# Antibody mutations at the surface of an Aliivibrio ferredoxin-type domain

The target is a 2Fe-2S ferredoxin-type domain-containing protein from Aliivibrio, and the binder is an antibody Fv. Every structure and binding outcome described here is computed, not measured.

Target sequence: MANLEIDMEKNQFLHEIETKESSNIPYGCRKGVCGQCVVELNDHHNVLKPKTEDEKIILSVIGRNKENHRLACTCESIKSGKIFIDLI

Starting Fv: VH: DVQLQESGPSLVKPSQTLSLTCSVTGDSHFPNFRSWIRKFPGNRLEYMGYVIYGGRPDYNPSLKSRISITRDTSKNQYYLDLNSVTTEDTATYYCANLADFYWGQGTLVTVSA VL: DIVLTQSPATLSVTPGNSVSLSCRASQSLDDDLHWYQQKSHESPRLLIKFASSLQSGIPSRFSGSGSGTDFTLSINSVETEDFGMYFCQQLDELPFTFGGGTKLEIK

Folding the sequences together gives this model.
């Protein structure tokens, strides 16, 4: 289980970040429709936009819809900050 | 508009494999999620499983290794194979997209000697 | 597996009156509970998604409430077209499960 710390800038998509840490995120379709990129994500400082209805639907149908589950490929920041990702 | 249409035999003998096809037409917002659900006599609904293109399928543990759900990427179709059926598998079978909440019309399959 | 218990099993109502249907879950679903209507010889029709979100094209006399383990579908001023079966479904945890249904019938 890998813990990733990702530094985000304002108005940035998580999938745009190409660091050693971010290369471990299991991207698939990169369109938020396949569920492969699901991660456990801690965003205590509200760096990211909240889940959209579409993201919630996908998380639901793959059975991974806990509060800290996110589709990494759809995550976009609203401010600069650090987020913490646990790979599933 | 999205339409799902089940097709296959209406009568299957015990111990045989029940094989159904779902044909999909139209554009879906979530086109990669494909599932099968059945309704038994007495109105009990049972989720059977899904397949997702590019991802891992999921099967209801109650069906264990009897079930296979597959997809033909060149035809808007996906399939249910249920092995070793018994009369307890008599049900109306629906294909459905649970991400878009669309269901087919259902097809009754009777398992009888 | 998550068990969804619907009550009552049958609900008789005179058109024009209002009713409430219950769905209880064996564990918290947060809001990942969805309501369907199914009339004889028809496929299920989604009414409410995520406990309270009315599906497009569904009359506003339908509404959903609840979270966690206790969920309610309400129908204000029942119309004759509303009679049939109602099911809840959870999508919180695999395998997905359905409630046993409530039959809404004319009194």
């Amino acid at each position: 289980m890998a813990n990733l710390e990702i530094d985000m800038e304002k108005n940035q998509f998580l999938h745009e970040i190409e660091t050693k840490e971010s290369s471990n995120i299991p991207y698939g379709c990169r369109k938020g429709v396949c569920g492969q990129c699901v991660v456990e994500l801690n965003d205590h400082h509200n760096v990211l936009k909240p889940k959209t209805e579409d993201e919630k639907i996908i998380l639901s149908v793959i059975g991974r819809n806990k509060e800290n589950h996110r589709l990494a490929c759809t995550c976009e920041s609203i401010k600069s900050g650090k987020i913490f990702i646990d790979l599933i | 508009d999205v339409q799902l249409q089940e097709s296959g035999p209406s009568l299957v003998k015990p111990s045989q494999t029940l094989s159904l096809t779902c044909s999909v037409t139209g554009d879906s917002h979530f086109p990669n999620f494909r599932s099968w659900i059945r309704k038994f006599p007495g109105n009990r609904l049972e989720y059977m499983g899904y397949v997702i293109y590019g991802g891992r399928p999921d099967y209801n543990p109650s069906l264990k290794s009897r079930i296979s759900i597959t997809r033909d990427t060149s035809k808007n179709q996906y399939y249910l194979d249920l092995n070793s059926v018994t009369t307890e598998d008599t049900a109306t079978y629906y294909c459905a997209n649970l991400a878009d909440f669309y269901w087919g019309q259902g097809t009754l399959v009777t398992v009888s000697a | 597996d998550i068990v969804l218990t619907q009550s009552p099993a049958t609900l008789s109502v005179t058109p024009g009156n209002s009713v409430s249907l219950s769905c209880r879950a064996s564990q918290s679903l947060d809001d990942d509970l969805h309501w369907y209507q199914q009339k004889s010889h028809e496929s299920p029709r989604l009414l409410i998604k995520f406990a309270s979100s009315l599906q497009s094209g569904i009359p506003s006399r339908f509404s959903g409430s609840g979270s966690g383990t206790d969920f309610t579908l309400s129908i204000n001023s029942v119309e004759t077209e509303d009679f049939g079966m109602y099911f809840c479904q959870q999508l919180d945890e695999l395998p997905f499960t359905f409630g046993g249904g409530t039959k809404l019938e004319i009194k």

Numbering is sequential along each chain. H: and L: mark the antibody's heavy and light chains, and unprefixed residues belong to the target. Each design is compared with the parent sequence, the best design so far.

The site centers on a helical stretch and its neighboring loops. Initially, H:Phe30, H:Phe33 and H:Tyr50 cover a hydrophobic patch formed by Ile57, Ile58, Val61 and Ile62. L:Asp31 forms a salt bridge with Lys56, and L:Asp32 hydrogen-bonds to Ser60 and Asn65.

## H:F30L/L:D92T

This design is predicted to bind worse. In the parent sequence, H:Phe30 of CDR-H1 rests against Asp54, Ile57 and Ile58, while L:Asp92 of CDR-L3 only grazes Gly63, Asn65 and Lys66. The mutant has no reliable pose from which to read new contacts.

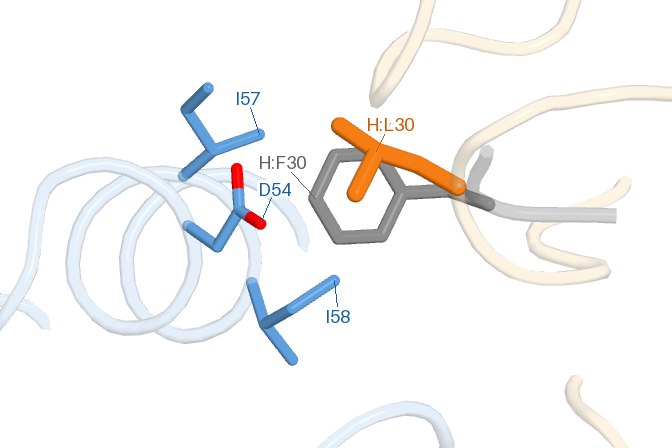
H:F30L near Asp54, Ile57 and Ile58, with the old side chain gray, the new one orange and target residues blue. Here and below, any dashes link polar atoms that lie close in one sampled model; a bond that most other predictions lack is treated as absent in the text.

## H:F30L

Predicted binding is also worse with H:F30L alone, again without a dependable pose. The smaller leucine may fail to replace the ring's packing against the helix. The starting Fv remains the parent sequence.

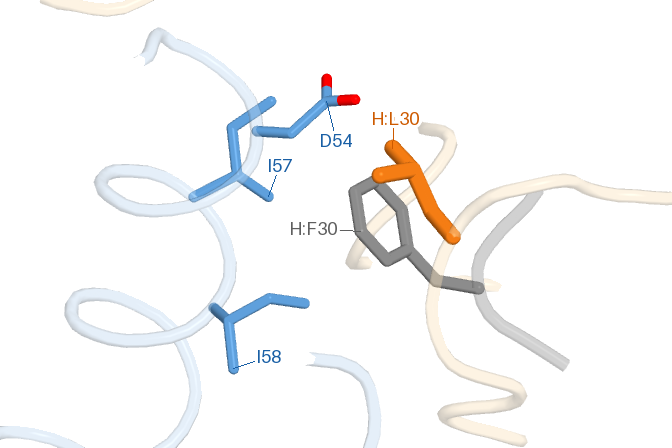
H:F30L with Asp54, Ile57 and Ile58.

## L:D32H

L:D32H is predicted to bind better and is carried forward. In CDR-L1, the aspartate's hydrogen bonds to Ser60 and Asn65 give way to histidine packing against Asn65. The L:Leu91 backbone switches its hydrogen bond from Ser60 to Asn65, the L:Asp92 backbone also bonds to Asn65, and H:Phe30 reaches Val33. The polar ring appears to help seat Asn65 against CDR-L3.

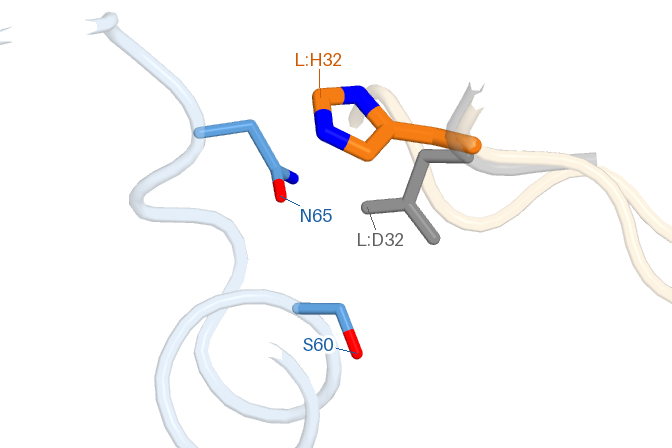
L:D32H beside Ser60 and Asn65.

## H:F30Y/H:I52P

The pair is predicted to bind about as well as the parent sequence, which stays in place. H:Tyr30 keeps the packing on Val33 and Ile58 and hydrogen-bonds to Asp54, but H:His29 loses its own bond to Asp54, so the exchange may cancel out. In CDR-H2, proline gives up the marginal contact of H:Ile52 with Cys34.

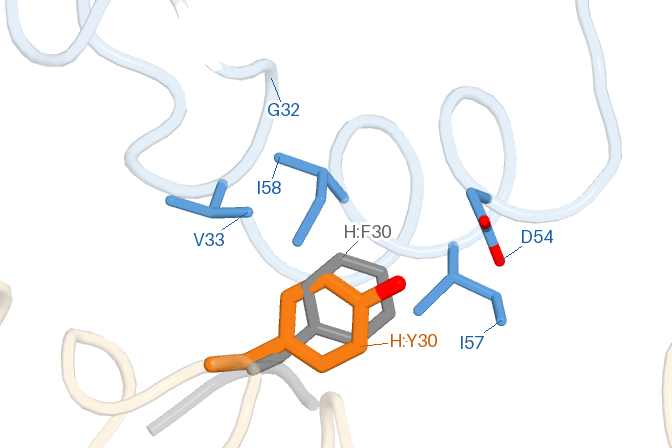
H:F30Y among Gly32, Val33, Asp54, Ile57 and Ile58.

## H:F30L/L:D92E

Worse binding is predicted, and neither mutation is kept. H:Leu30 makes no stable contact where phenylalanine touched Val33, Asp54 and Ile58, and H:His29 loses its bond to Asp54. L:Glu92 preserves the backbone bond to Asn65. Leucine is the likelier cause, given its earlier result alone.

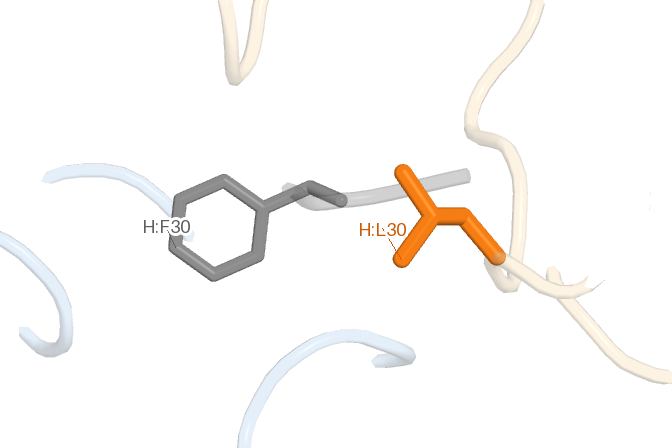
H:F30L, with the old binder laid onto the new pose and no target residue near enough to draw.

## L:L91V

This design is predicted to bind better and becomes the parent sequence. Like leucine, valine in CDR-L3 packs against Ser60, but its backbone now bonds to Ser60 as well as Asn65. L:Phe50 gains contact with Glu53, while H:Ala99 loses its packing on Val61. A shorter side chain may let the loop fit the helix more closely.

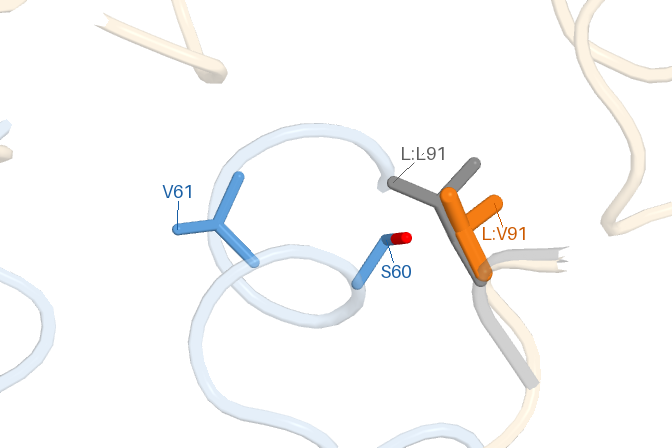
L:L91V next to Ser60 and Val61.

## L:D92Y

L:D92Y is predicted to bind worse and is dropped. The backbone bond to Asn65 survives, and the ring adds no contact. Elsewhere, H:Tyr50 loses Ile62 and L:Lys49 gains Glu53. This may reflect a shifted pose, but the local contacts do not explain the result.

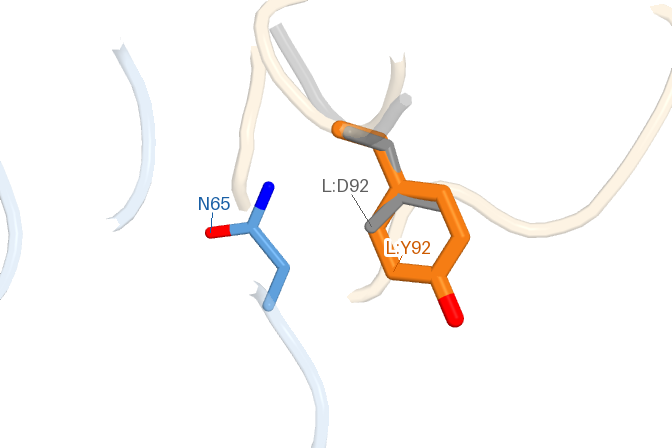
L:D92Y with Asn65.

## H:F30W/L:L94D

The prediction is for far worse binding, with no credible pose, so both mutations are discarded. Tryptophan enlarges the ring that meets Val33, Asp54 and Ile58. Aspartate puts a charge where L:Leu94 of CDR-L3 lies against Gly63. Either could be responsible.

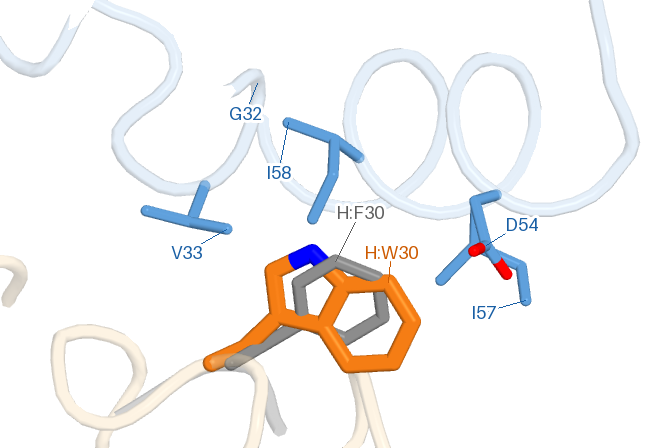
H:F30W among Gly32, Val33, Asp54, Ile57 and Ile58.

## L:V91D

This mutant is predicted to bind far worse and is not retained. Valine packs on Ser60 while its backbone bonds to Ser60 and Asn65, whereas aspartate yields no reliable pose. A carboxylate in this close-fitting position probably sheds water without finding a compensating partner.

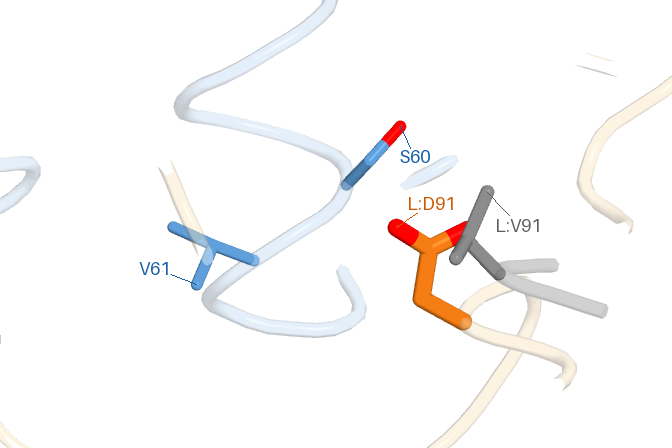
L:V91D next to Ser60 and Val61.

## L:L94Y

Predicted binding is worse, so leucine stays. Tyrosine loses the packing on Gly63 and finds no lasting replacement, suggesting that the rigid ring fits this loop poorly. New contacts of H:Tyr53 with Cys34 and L:Lys49 with Glu53 apparently do not compensate.

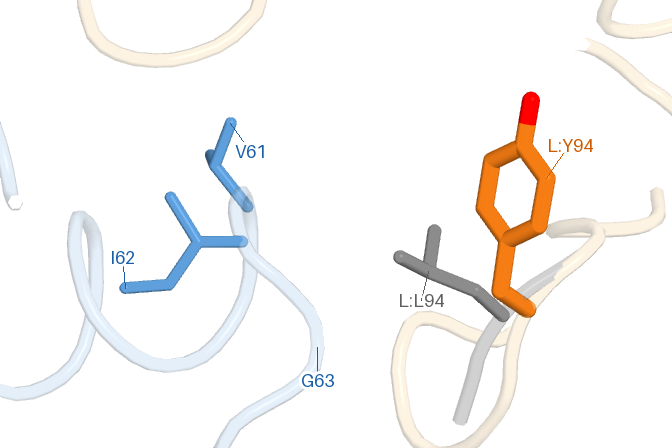
L:L94Y near Val61, Ile62 and Gly63.

## L:F50R/L:F96V

The design is predicted to bind far worse, lacks a trustworthy pose and is set aside. In the parent sequence, L:Phe50 of CDR-L2 lies along Glu53, Lys56, Ile57 and Ser60, and L:Phe96 of CDR-L3 covers Ser60 and Val61. Arginine brings positive charge near Lys56, and valine shortens the reach toward the helix, but their effects cannot be separated.

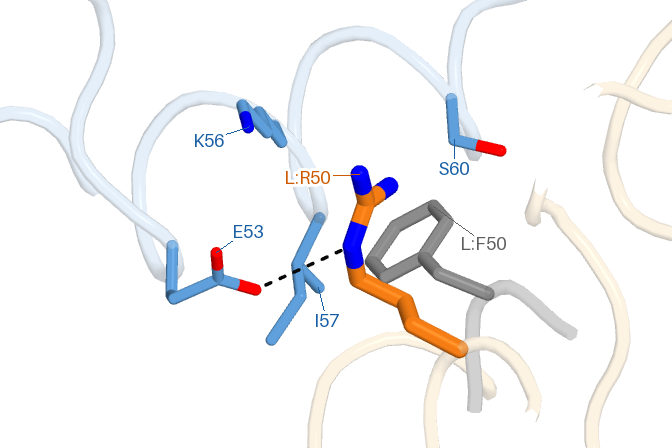
L:F50R alongside Glu53, Lys56, Ile57 and Ser60.

## L:H32I

Far worse binding is predicted, and histidine is retained. In the current parent sequence, L:His32 both packs against Asn65 and hydrogen-bonds to it, while isoleucine can only pack. The contacts of L:Phe50 and the L:Val91 backbone with Ser60 are also lost. Since histidine outperforms both aspartate and isoleucine, the position seems to favor packing and polarity together.

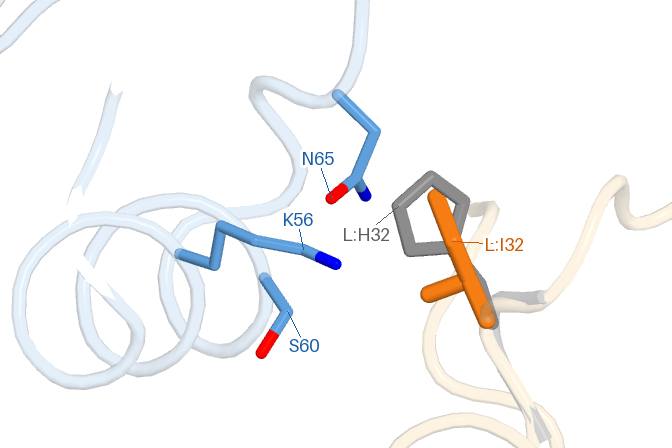
L:H32I with Lys56, Ser60 and Asn65.

## L:F96H

L:F96H is predicted to bind better and is adopted. Histidine keeps the ring contact with Val61 and replaces packing on Ser60 with a hydrogen bond to its backbone. H:Phe101 gains Ile57 and L:Leu94 gains Ile62, although L:Phe50 loses Ser60 and L:Val91 loses its bond to that residue. The benefit plausibly comes from satisfying a polar backbone group while keeping a ring.

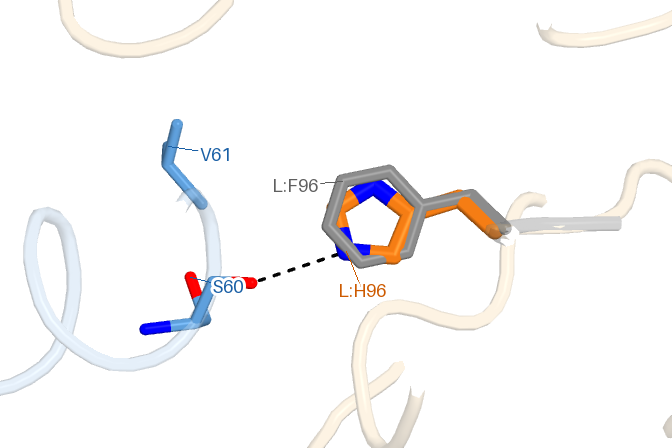
L:F96H beside Ser60 and Val61.

## H:F30Q/H:I52G

This pair is predicted to bind better and enters the parent sequence. H:Gln30 keeps Val33 but leaves Asp54 and Ile58, and glycine removes the packing that H:Ile52 now makes on Cys34. In exchange, H:Pro31 packs on Val33, and H:Asn32 bonds to the Val33 backbone and packs on Cys34. The H:His29 bond to Asp54 and the L:His96 contact with Val61 disappear. CDR-H1 appears to settle onto the target loop, perhaps using space freed by glycine, though neither mutation is tested alone.

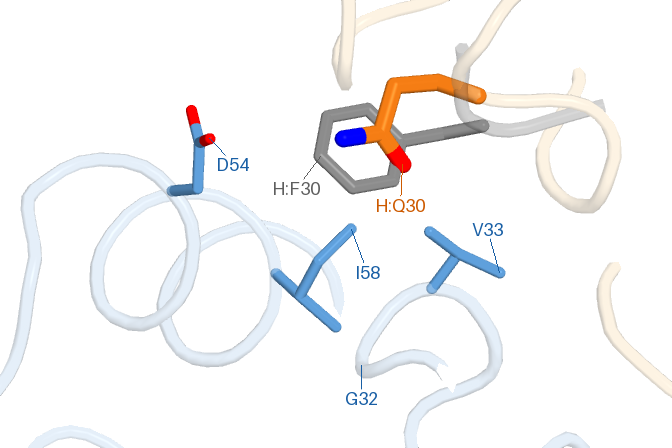
H:F30Q among Gly32, Val33, Asp54 and Ile58.

## L:V91Y

Tyrosine is predicted to bind far worse, so valine stays. It preserves the Ser60 packing and the backbone bond to Asn65, and adds packing on Asn65. However, the heavy chain trades loop contacts for helix contacts: H:Pro31, H:Asn32 and H:Tyr53 lose packing on Val33, Cys34 and Gln36, respectively, while H:His29, H:Gln30 and H:Tyr50 gain Asp54, Ile58 and Val61. The bulky ring may tilt the Fv.

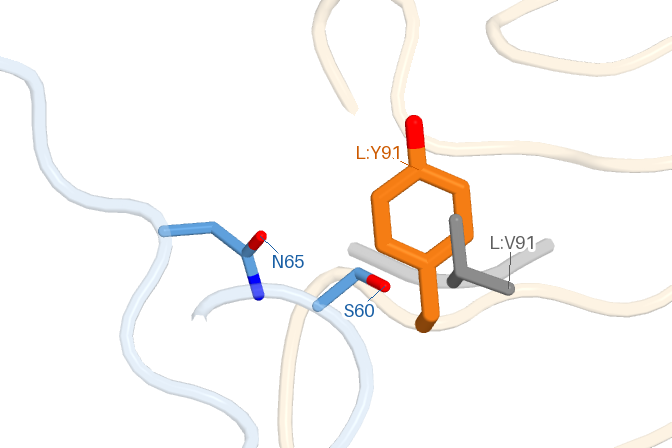
L:V91Y with Ser60 and Asn65.

## H:A99L/L:K49G

This design is predicted to bind far worse and is not kept. In CDR-H3, leucine packs on Ile58, where alanine only brushes Ile57, Ile58 and Val61. Glycine removes the packing and salt bridge between framework residue L:Lys49 and Glu53. Despite new contacts with Val61 and Ser60, H:Pro31, H:Asn32 and H:Tyr50 lose packing on Val33, Cys34 and Ile62, respectively. Crowding, the lost charge pair or both may be at fault.

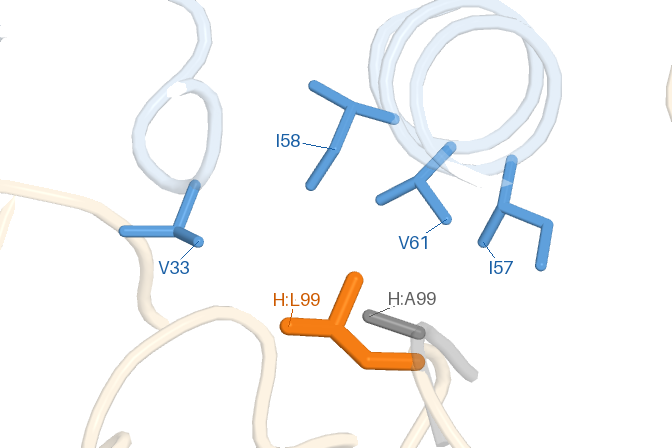
H:A99L near Val33, Ile57, Ile58 and Val61.

## The resulting complex

The best design carries H:F30Q/H:I52G/L:D32H/L:L91V/L:F96H. It is predicted to bind far better than the starting Fv, and its interface is modelled with confidence.

Final Fv: VH: DVQLQESGPSLVKPSQTLSLTCSVTGDSHQPNFRSWIRKFPGNRLEYMGYVGYGGRPDYNPSLKSRISITRDTSKNQYYLDLNSVTTEDTATYYCANLADFYWGQGTLVTVSA VL: DIVLTQSPATLSVTPGNSVSLSCRASQSLDDHLHWYQQKSHESPRLLIKFASSLQSGIPSRFSGSGSGTDFTLSINSVETEDFGMYFCQQVDELPHTFGGGTKLEIK

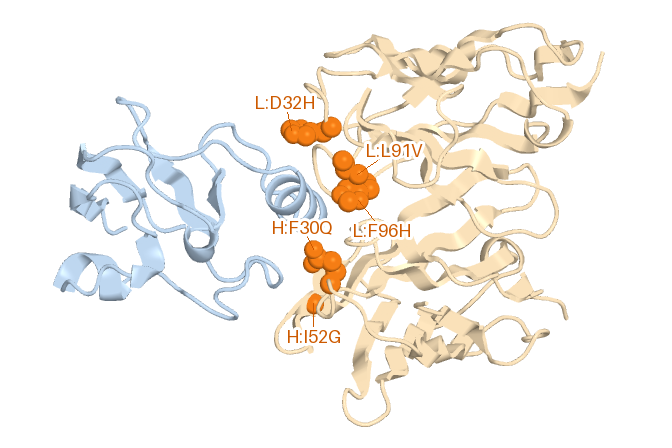
The final complex, with the target pale blue, the binder pale orange and side chains that differ from the start as orange spheres.

## What the predictions favor

At Ser60 and Asn65, the predictions favor polar rings at L:32 and L:96 and a compact hydrophobic residue at L:91, with the CDR-L3 backbone bonding to Asn65. L:Leu94 suits the neighboring Ile62 and Gly63.

Along the helix, H:Phe33, H:Tyr50, H:Phe101 and L:Phe50 cover the hydrophobic patch, while L:Asp31 and L:Lys49 complement Lys56 and Glu53. None of these is tested alone. At Val33, Cys34 and Gln36, the favored arrangement combines H:Gln30 with H:Gly52, and contact comes from CDR-H1, H:Tyr53 and a hydrogen bond from H:Arg56.

The predictions disfavor aspartate or tyrosine at L:91, isoleucine at L:32, tyrosine at L:92 or L:94, and leucine at H:30. The pairs H:F30W/L:L94D, L:F50R/L:F96V and H:A99L/L:K49G also fare poorly. Larger side chains that add local packing are not favored in the designs where the heavy chain loses packing on Val33 and Cys34.